The target is the tail-completion protein from unclassified Caudoviricetes.

Target sequence: MTPNEARAAIILRVLSVGSIPDDQIDFDNGETFNVPSTDVNIWARVSIRFNARNRVSLGGRAVNRKYTRVGIATMQVFTPVTNGEYLNDLTCAEYEAALTDLADDRPLYYGGVPSGGDIRIDTVGRDGAWYQQNIVIPFFVDQQICGSPV

Starting nanobody, numbered sequentially: QVQLQESGGGLVQPGGSLRLSCAASGFISNFRYMSWVRQAPGEGREWVSYIRISSGTTYYADSVKGRFTIARDNVKNTLYLLMDSLKSDDTAVYYCARTYPLYIGGELIVYPLVWGQGTQVTVSS

Here is the predicted structure of the unmutated complex.
């Protein structure tokens, strides 16, 4: 699975939940997004970052090298400061559950990183008009790079 | 999860016109994109057209440009496909879908999230 395919899989999983209207979710994919007014109850931003690629296959100049790439997805969830903590907690739990089901099956998966591999919700708190929490999802992507043209 | 139901398919002669409708069980204004996708007998699914629900911006496959028109009605929670100048090659099951178009390696892939049941369109003399 390529990084772009892994990004697509995470985006599609977020969209499958349906608790936040699609146009109230900012994906870091170049589409125009306007921060909503506080008249909306909720909006979110998804950022996906890939850290390192580690070779996991043995051998010299193997044309079929295997790599594991480590990444972090962060879903920032925003609700109005005046009354939004409960809704934020409820919504974060729904998205955490959906994102926890990202691949028990390779090539996209999480887990196997003992101290830093768990999905977590970090409370940021008040920032201006918004109460913010972050869902942090460390993940792995297995990639095989073929030497043969297709 | 929102359910989608297509209607308006049927038998039509070449050069004829049809209007397909897709009724949603919930608000389509919550979606970013909706699409029409078709499947001819023995073929894979082929995206036909998609629309960004908020802006109304429309997109068409080259095979249908200038002949087909996608539209939505956010009040009625309905997606439409107006098909003009129908050809025998347009014979397929037409699906309404909630989708997300993404470029992967320079190729546009229209990922489905929710499918309708499909409606048969047959173009024959």
């Amino acid at each position: 699975m390529t990084p772009n395919e892994a990004r697509a899989a995470i985006i599609l999983r977020v969209l499958s939940v349906g608790s936040i209207p699609d146009d109230q979710i900012d994906f870091d994919n170049g589409e125009t997004f306007n921060v909503p007014s506080t008249d909306v109850n909720i909006w979110a931003r998804v950022s996906i970052r890939f850290n390192a690629r580690n070779r996991v296959s043995l051998g010299g100049r193997a044309v079929n090298r295997k790599y594991t790439r480590v990444g972090i997805a962060t879903m920032q969830v925003f609700t109005p400061v005046t009354n939004g903590e409960y809704l934020n907690d409820l919504t974060c739990a729904e998205y955490e559950a959906a994102l926890t089901d990202l691949a028990d099956d390779r090539p996209l998966y999480y887990g196997g990183v003992p101290s830093g591999g768990d999905i977590r919700i970090d409370t940021v708190g008040r920032d201006g008009a918004w109460y913010q929490q972050n869902i942090v999802i460390p993940f792995f992507v297995d990639q095989q790079i073929c030497g043969s043209p297709v | 999860q929102v359910q989608l139901q297509e209607s308006g398919g049927g038998l039509v002669q070449p050069g004829g016109s049809l209007r397909l409708s897709c009724a949603a069980s919930g608000f389509i204004s919550n979606f970013r994109y909706m699409s029409w996708v078709r499947q001819a007998p023995g073929e894979g699914r082929e995206w036909v057209s998609y629309i960004r629900i908020s802006s109304g911006t429309t997109y068409y496959a080259d095979s249908v440009k200038g002949r087909f028109t996608i539209a939505r009605d956010n009040v009625k929670n309905t997606l439409y496909l107006l098909m003009d100048s129908l050809k025998s090659d347009d014979t397929a099951v037409y699906y309404c879908a909630r989708t997300y178009p993404l470029y992967i390696g320079g190729e546009l892939i229209v990922y489905p999230l929710v499918w309708g049941q499909g409606t048969q369109v047959t173009v024959s003399s």

All structures and binding outcomes here are computational predictions, and none has been measured.

## Trial 1: R98Y

Arg98, in the binder's CDR3, forms a salt bridge with target Asp22 and a hydrogen bond to the backbone of target Leu15. Is R98Y predicted to improve on the parent, the best design so far?

No, it is a step backward, and the starting design stays. The variant cannot be placed reliably on the target, probably because neutral tyrosine cannot replace the charge pairing.

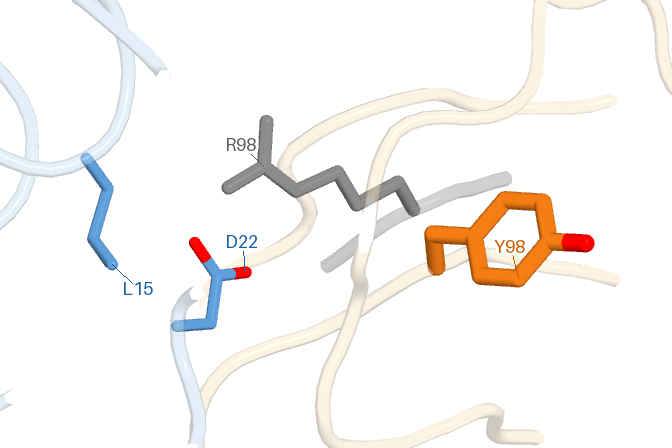
R98Y beside target Leu15 and Asp22, with the old side chain gray, the new one orange and target residues blue. Only one of the repeated predictions is pictured each time, with dashes for its possible hydrogen bonds; the text follows the consensus of the predictions, so the two can differ.

## Trial 2: F31R

Phe31, in CDR1, only grazes target Asp22. Would the nanobody bind better or worse after F31R?

Worse, the prediction says, so Phe31 stays. No dependable pose emerges, despite the acid nearby. Such a slight contact does not explain the loss, though the ring may help shape its own loop.

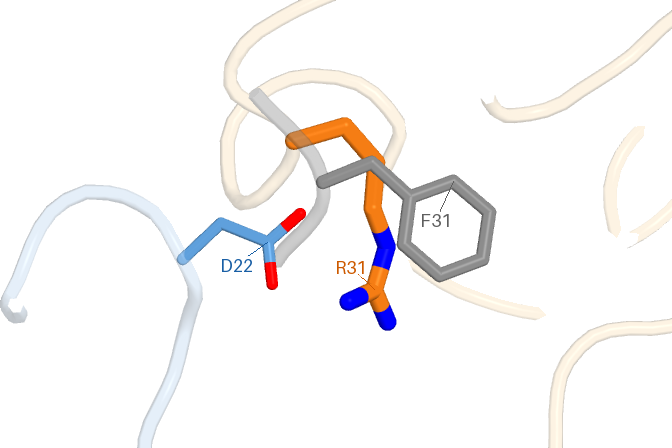
F31R beside target Asp22.

## Trial 3: N30L

Asn30, in CDR1, rests against target Pro21, and its backbone hydrogen-bonds to that of target Asp22. Would N30L make this a worse binder or a better one?

Neither, as modelled, and the parent is unchanged. Leucine keeps both contacts, which suggests that the asparagine's amide contributes little.

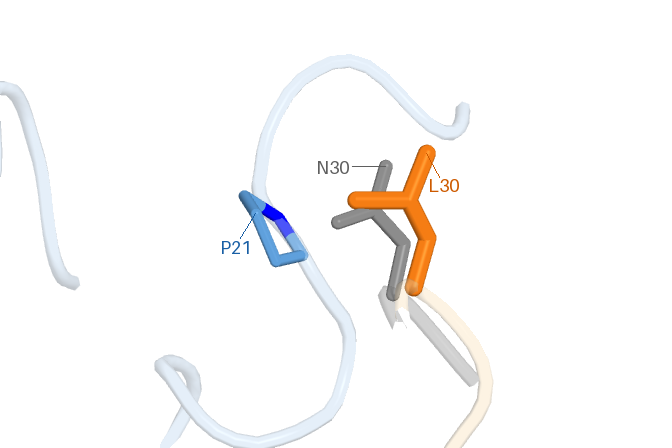
N30L beside target Pro21.

## Trial 4: L113V

Leu113, in CDR3, nestles against Leu12 and Leu15 on the target's helix. Does L113V strengthen, weaken or preserve binding?

It weakens binding, by this estimate, and Leu113 is retained. The variant's placement is uncertain. Valine is also hydrophobic, but it is shorter and may not reach the two target leucines.

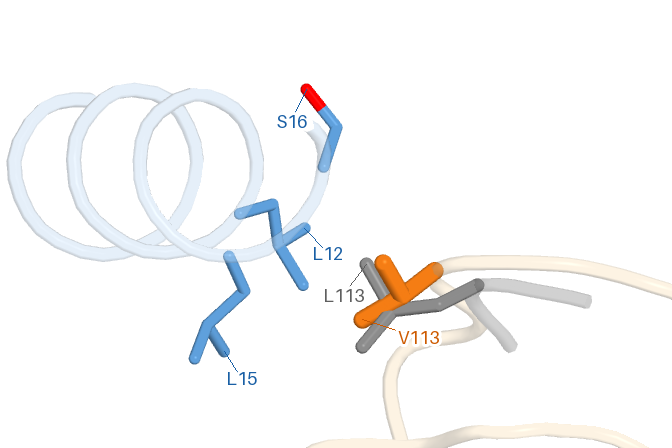
L113V with target Leu12, Leu15 and Ser16.

## Trial 5: N30W

The binder's Asn30 meets a target loop at Pro21 and the Asp22 backbone. Is the N30W variant predicted to be an improvement on the parent?

Yes, and it becomes the new parent. Trp30 keeps the backbone bond and spreads across target Gly18, Ser19, Ile20 and Pro21. The broad ring plausibly helps this design by covering more of the loop, though extra contact need not always bring a gain.

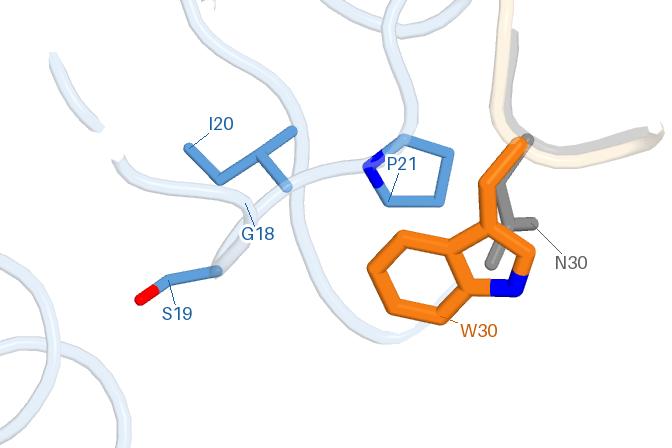
N30W with target Gly18, Ser19, Ile20 and Pro21.

## Trial 6: F31Y and G105D

Phe31 in CDR1 brushes target Asp22, and Gly105 in CDR3 just reaches target Asn4. Would binding be better or worse after F31Y and G105D together?

Better, as computed, and both mutations are carried forward. Tyr31 and Asp105 touch the same residues just as lightly, so the contacts leave the gain unexplained. Neither mutation can take the credit alone.

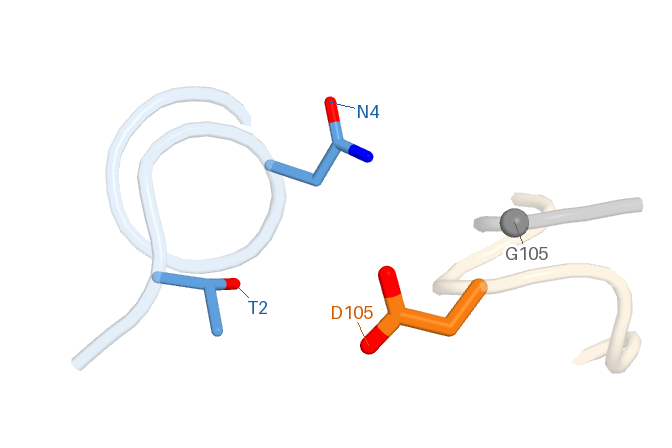
G105D with target Thr2 and Asn4.

## Trial 7: S54Y

Ser54, in CDR2, donates a hydrogen bond to target Asp23. Would S54Y make the nanobody worse at binding, or better?

Neither is expected, so serine stays. Tyr54 loses the bond and only skims Asp23, which suggests that this bond is dispensable, perhaps because the binder's Arg32 and Arg52 already pair with that acid.

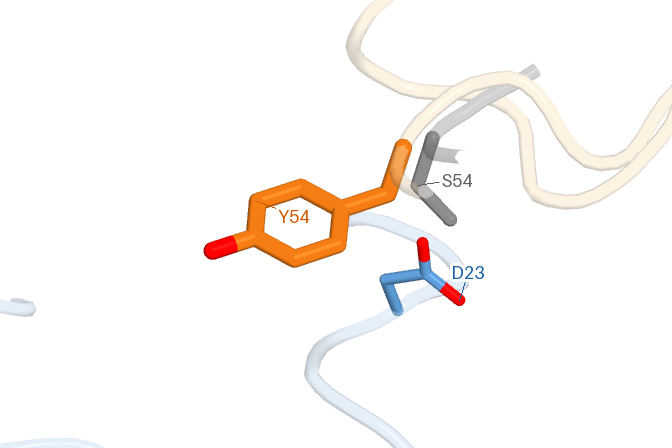
S54Y beside target Asp23.

## Trial 8: Y31L

The binder's Tyr31 makes only glancing contact with target Asp22. What is your best estimate: does Y31L strengthen, weaken or preserve binding?

It greatly weakens predicted binding, and Tyr31 is kept. Leu31 lightly touches target Asp22 and Asp23, a change too small to explain the drop. An aromatic ring here may brace CDR1 and position neighboring Arg32, which forms salt bridges with target Asp23 and Glu31.

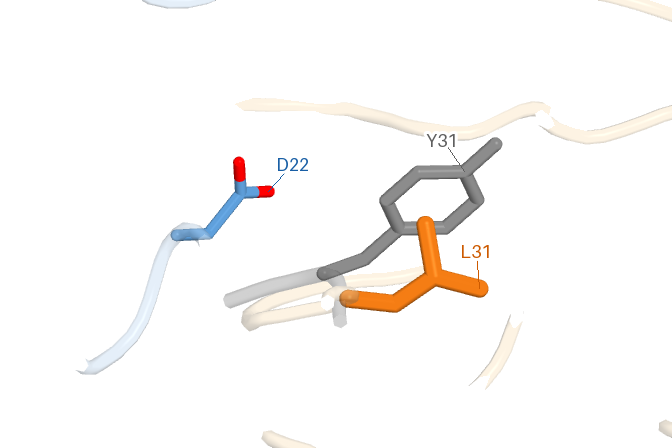
Y31L beside target Asp22.

## Trial 9: Y100M

In the parent's CDR3, Tyr100 lies against target Ile11 and Leu15 and hydrogen-bonds to target Glu31. Is Y100M predicted to be an improvement?

Yes, and Met100 joins the parent. It gives up the hydrogen bond but contacts target Leu12 as well as Ile11 and Leu15. Elsewhere in the binder, Leu102 now reaches target Ile11, while Tyr33 packs against target Glu31 and Arg52 gains a salt bridge to it. Flexible methionine probably fits the helix's hydrophobic face more closely and lets the surrounding residues settle in.

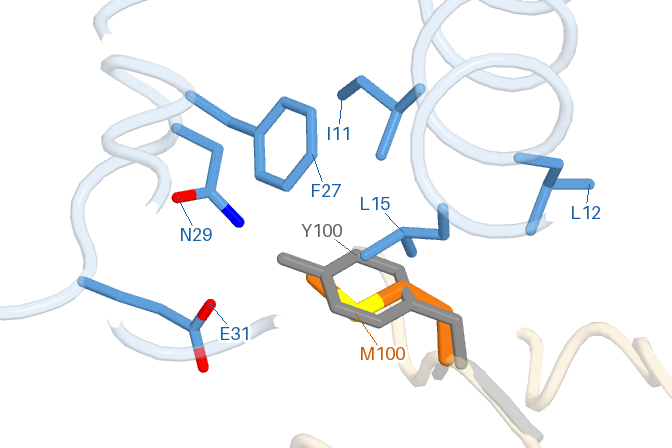
Y100M with target Ile11, Leu12, Leu15, Phe27, Asn29 and Glu31.

## Trial 10: L113H

The binder's Leu113 sits against target Leu12 and Leu15. Would the nanobody bind better or worse after L113H?

Far worse, according to the prediction, so leucine remains. The variant finds no convincing pose. Histidine's flat, polar ring is likely a poor partner for two leucines, whose side chains offer it no hydrogen bonds.

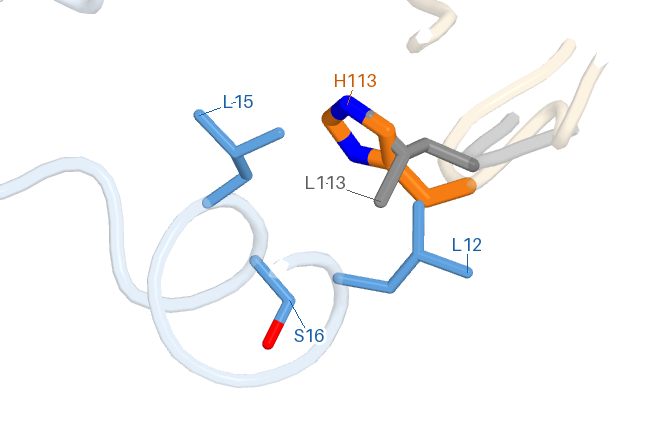
L113H with target Leu12, Leu15 and Ser16.

## Trial 11: I104T

Ile104, in CDR3, leans on Asn4 near the start of the target's helix. Would I104T make binding worse or better?

Neither, as modelled, and the parent keeps isoleucine. Thr104 holds the same contact. Both side chains branch close to the backbone, and a polar partner such as asparagine may accept either.

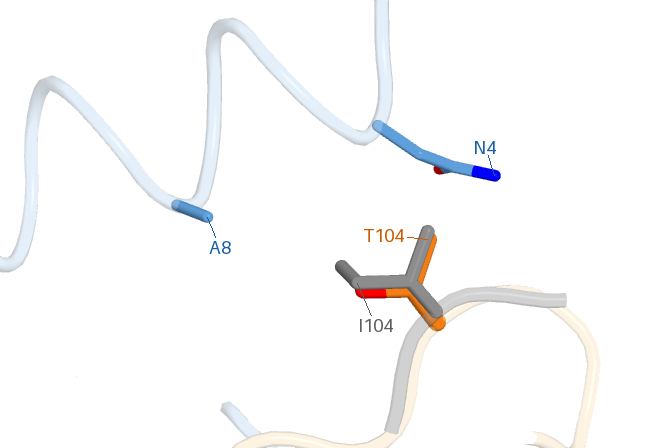
I104T with target Asn4 and Ala8.

## Trial 12: R98S

The binder's Arg98 links the side chain of target Asp22 with the backbone of target Leu15. Would you expect R98S to strengthen, weaken or preserve binding?

It weakens binding sharply, by this estimate, and Arg98 stays. There is no trustworthy pose to inspect. Serine, like tyrosine, lacks the positive charge, and it is probably also too short to reach either partner.

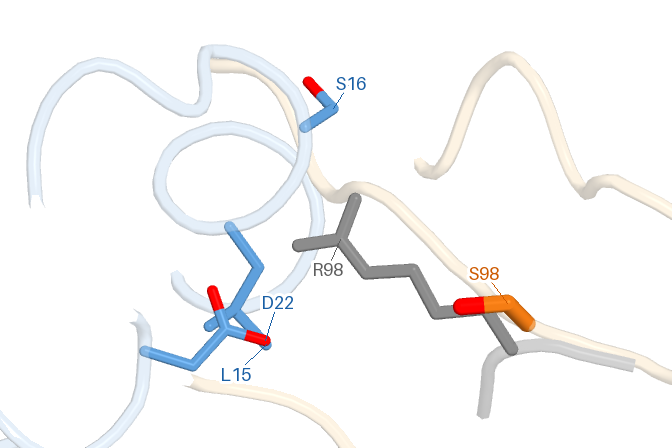
R98S laid onto the parent's pose, with target Leu15, Ser16 and Asp22.

## Trial 13: Y111F

Tyr111, in CDR3, covers Ala8 and Leu12 on the target's helix. Is Y111F predicted to improve on the parent?

No, the two are roughly equal, and tyrosine is retained. Phe111 covers the same pair, while the binder's Ile104 shifts from target Asn4 to Glu5. The ring seems to do the work, with little help from the hydroxyl.

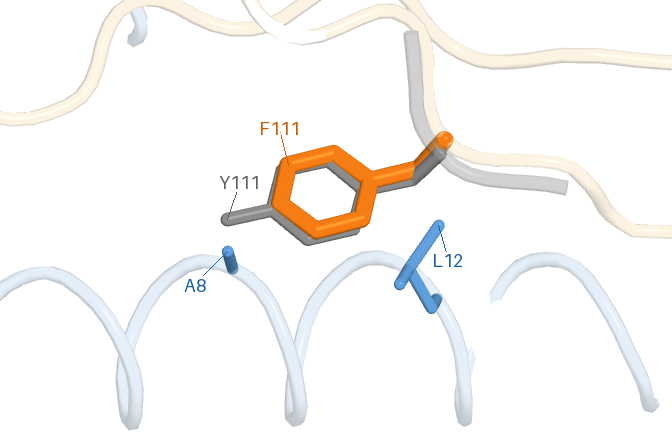
Y111F with target Ala8 and Leu12.

## Trial 14: W30L

The parent's Trp30 lies across target Ser19, Ile20 and Pro21, with a backbone hydrogen bond to Asp22. Would binding be better or worse after W30L?

Neither: it is predicted to be similar, and Trp30 stays. Leu30 retains only Pro21 and the backbone bond. Tryptophan's wider coverage seems to matter less in this parent than when it was introduced, and the contacts do not show why.

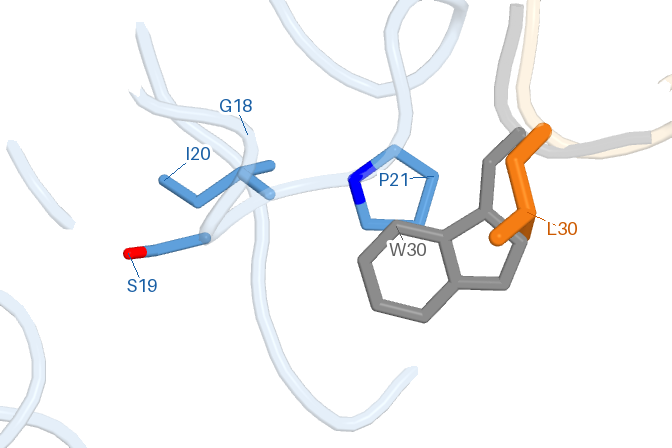
W30L with target Gly18, Ser19, Ile20 and Pro21.

## Trial 15: W30N and Y31Q

In CDR1, Trp30 covers target Ser19 through Pro21 and bonds to the backbone of Asp22, a residue that Tyr31 grazes. Would W30N and Y31Q together make a worse binder or a better one?

A worse one, as computed, so neither is kept. Asn30 loses the packing and the backbone bond, and both new residues only brush Asp22. A new hydrogen bond from binder Gln1 to the backbone of target Ser16 does not make up the difference. Losing the ring at position 31 may unsettle the loop, consistent with F31R and Y31L, but this trial cannot separate the two mutations.

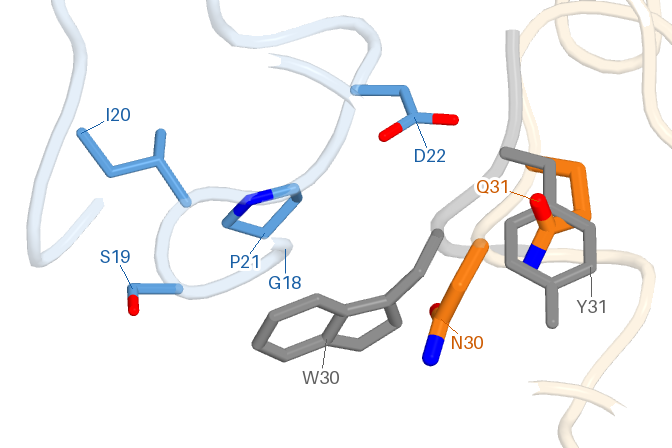
W30N and Y31Q with target Gly18, Ser19, Ile20, Pro21 and Asp22.

## Trial 16: W30G

The binder's Trp30 meets target Ser19, Ile20 and Pro21 through packing, and Asp22 through its backbone. Does W30G strengthen, weaken or preserve binding?

It preserves binding, by this estimate, and the parent stands. Gly30 loses the packing yet keeps the backbone hydrogen bond. In this parent, that bond may matter more than the side chain.

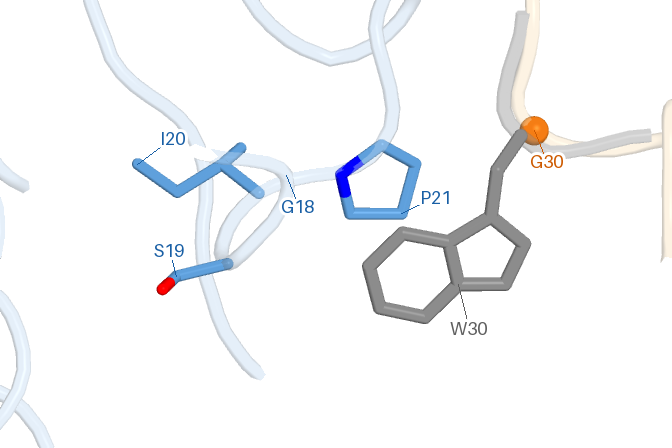
W30G with target Gly18, Ser19, Ile20 and Pro21.

## Trial 17: S54R

The parent's Ser54 both hydrogen-bonds to target Asp23 and rests against it. Is the S54R variant predicted to be an improvement?

No, it comes out about level, and Ser54 remains. Arg54 lies against Asp23 without a hydrogen bond or salt bridge. As with S54Y, the position appears tolerant, perhaps because other arginines already engage the acid.

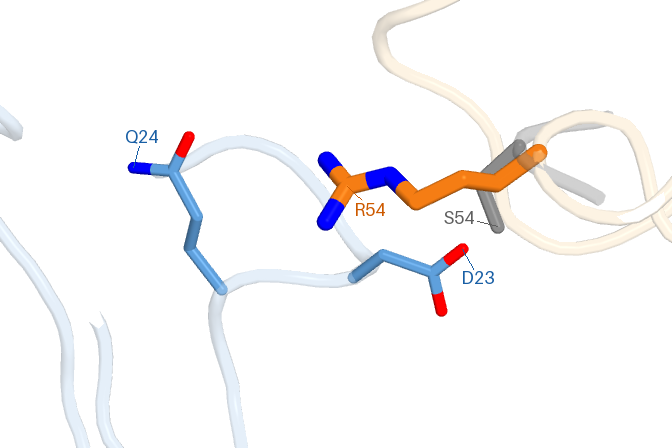
S54R with target Asp23 and Gln24.

## What this target wants

The best design carries N30W, F31Y, Y100M and G105D. It is predicted to bind far better than the start, with moderate confidence in the modelled interface.

Its sequence: QVQLQESGGGLVQPGGSLRLSCAASGFISWYRYMSWVRQAPGEGREWVSYIRISSGTTYYADSVKGRFTIARDNVKNTLYLLMDSLKSDDTAVYYCARTMPLYIDGELIVYPLVWGQGTQVTVSS

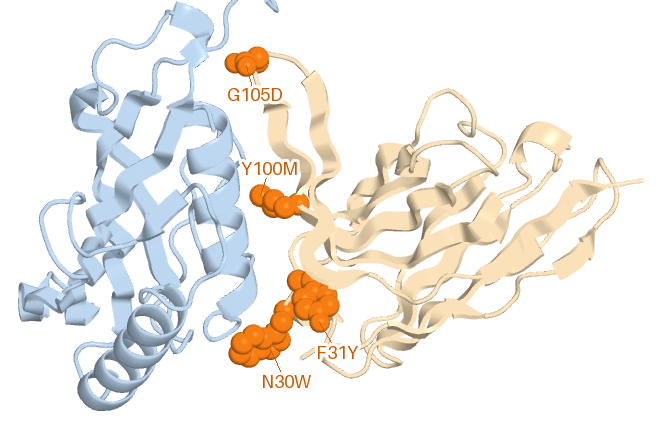
The whole final complex, with the target pale blue, the binder pale orange and side chains that differ from the start as orange spheres.

The predictions favor hydrophobic CDR3 side chains against the target's helical face of Ala8, Ile11, Leu12 and Leu15. Binder Met100, Leu102, Tyr111 and Leu113 supply them. Methionine outranks tyrosine at 100, tyrosine or phenylalanine serves at 111, and leucine is preferred at 113.

For the target's acidic loop residues, they favor well-placed arginines: binder Arg98 pairs with Asp22, while Arg32 and Arg52 pair with Asp23 and Glu31. Of these arginines, only Arg98 is tested by mutation. They also favor an aromatic residue at binder position 31, despite its slight contact, and an intact backbone bond from position 30 to target Asp22.

Tryptophan at binder position 30 helps the starting design but is replaceable later, and positions 54 and 104 tolerate the changes tried. Binder Asp105 hydrogen-bonds to target Asn4 in the final model, though its separate contribution is unknown. The changes to avoid, by these predictions, are replacing the binder's Arg98, shortening Leu113 or making it polar, and removing the ring at position 31.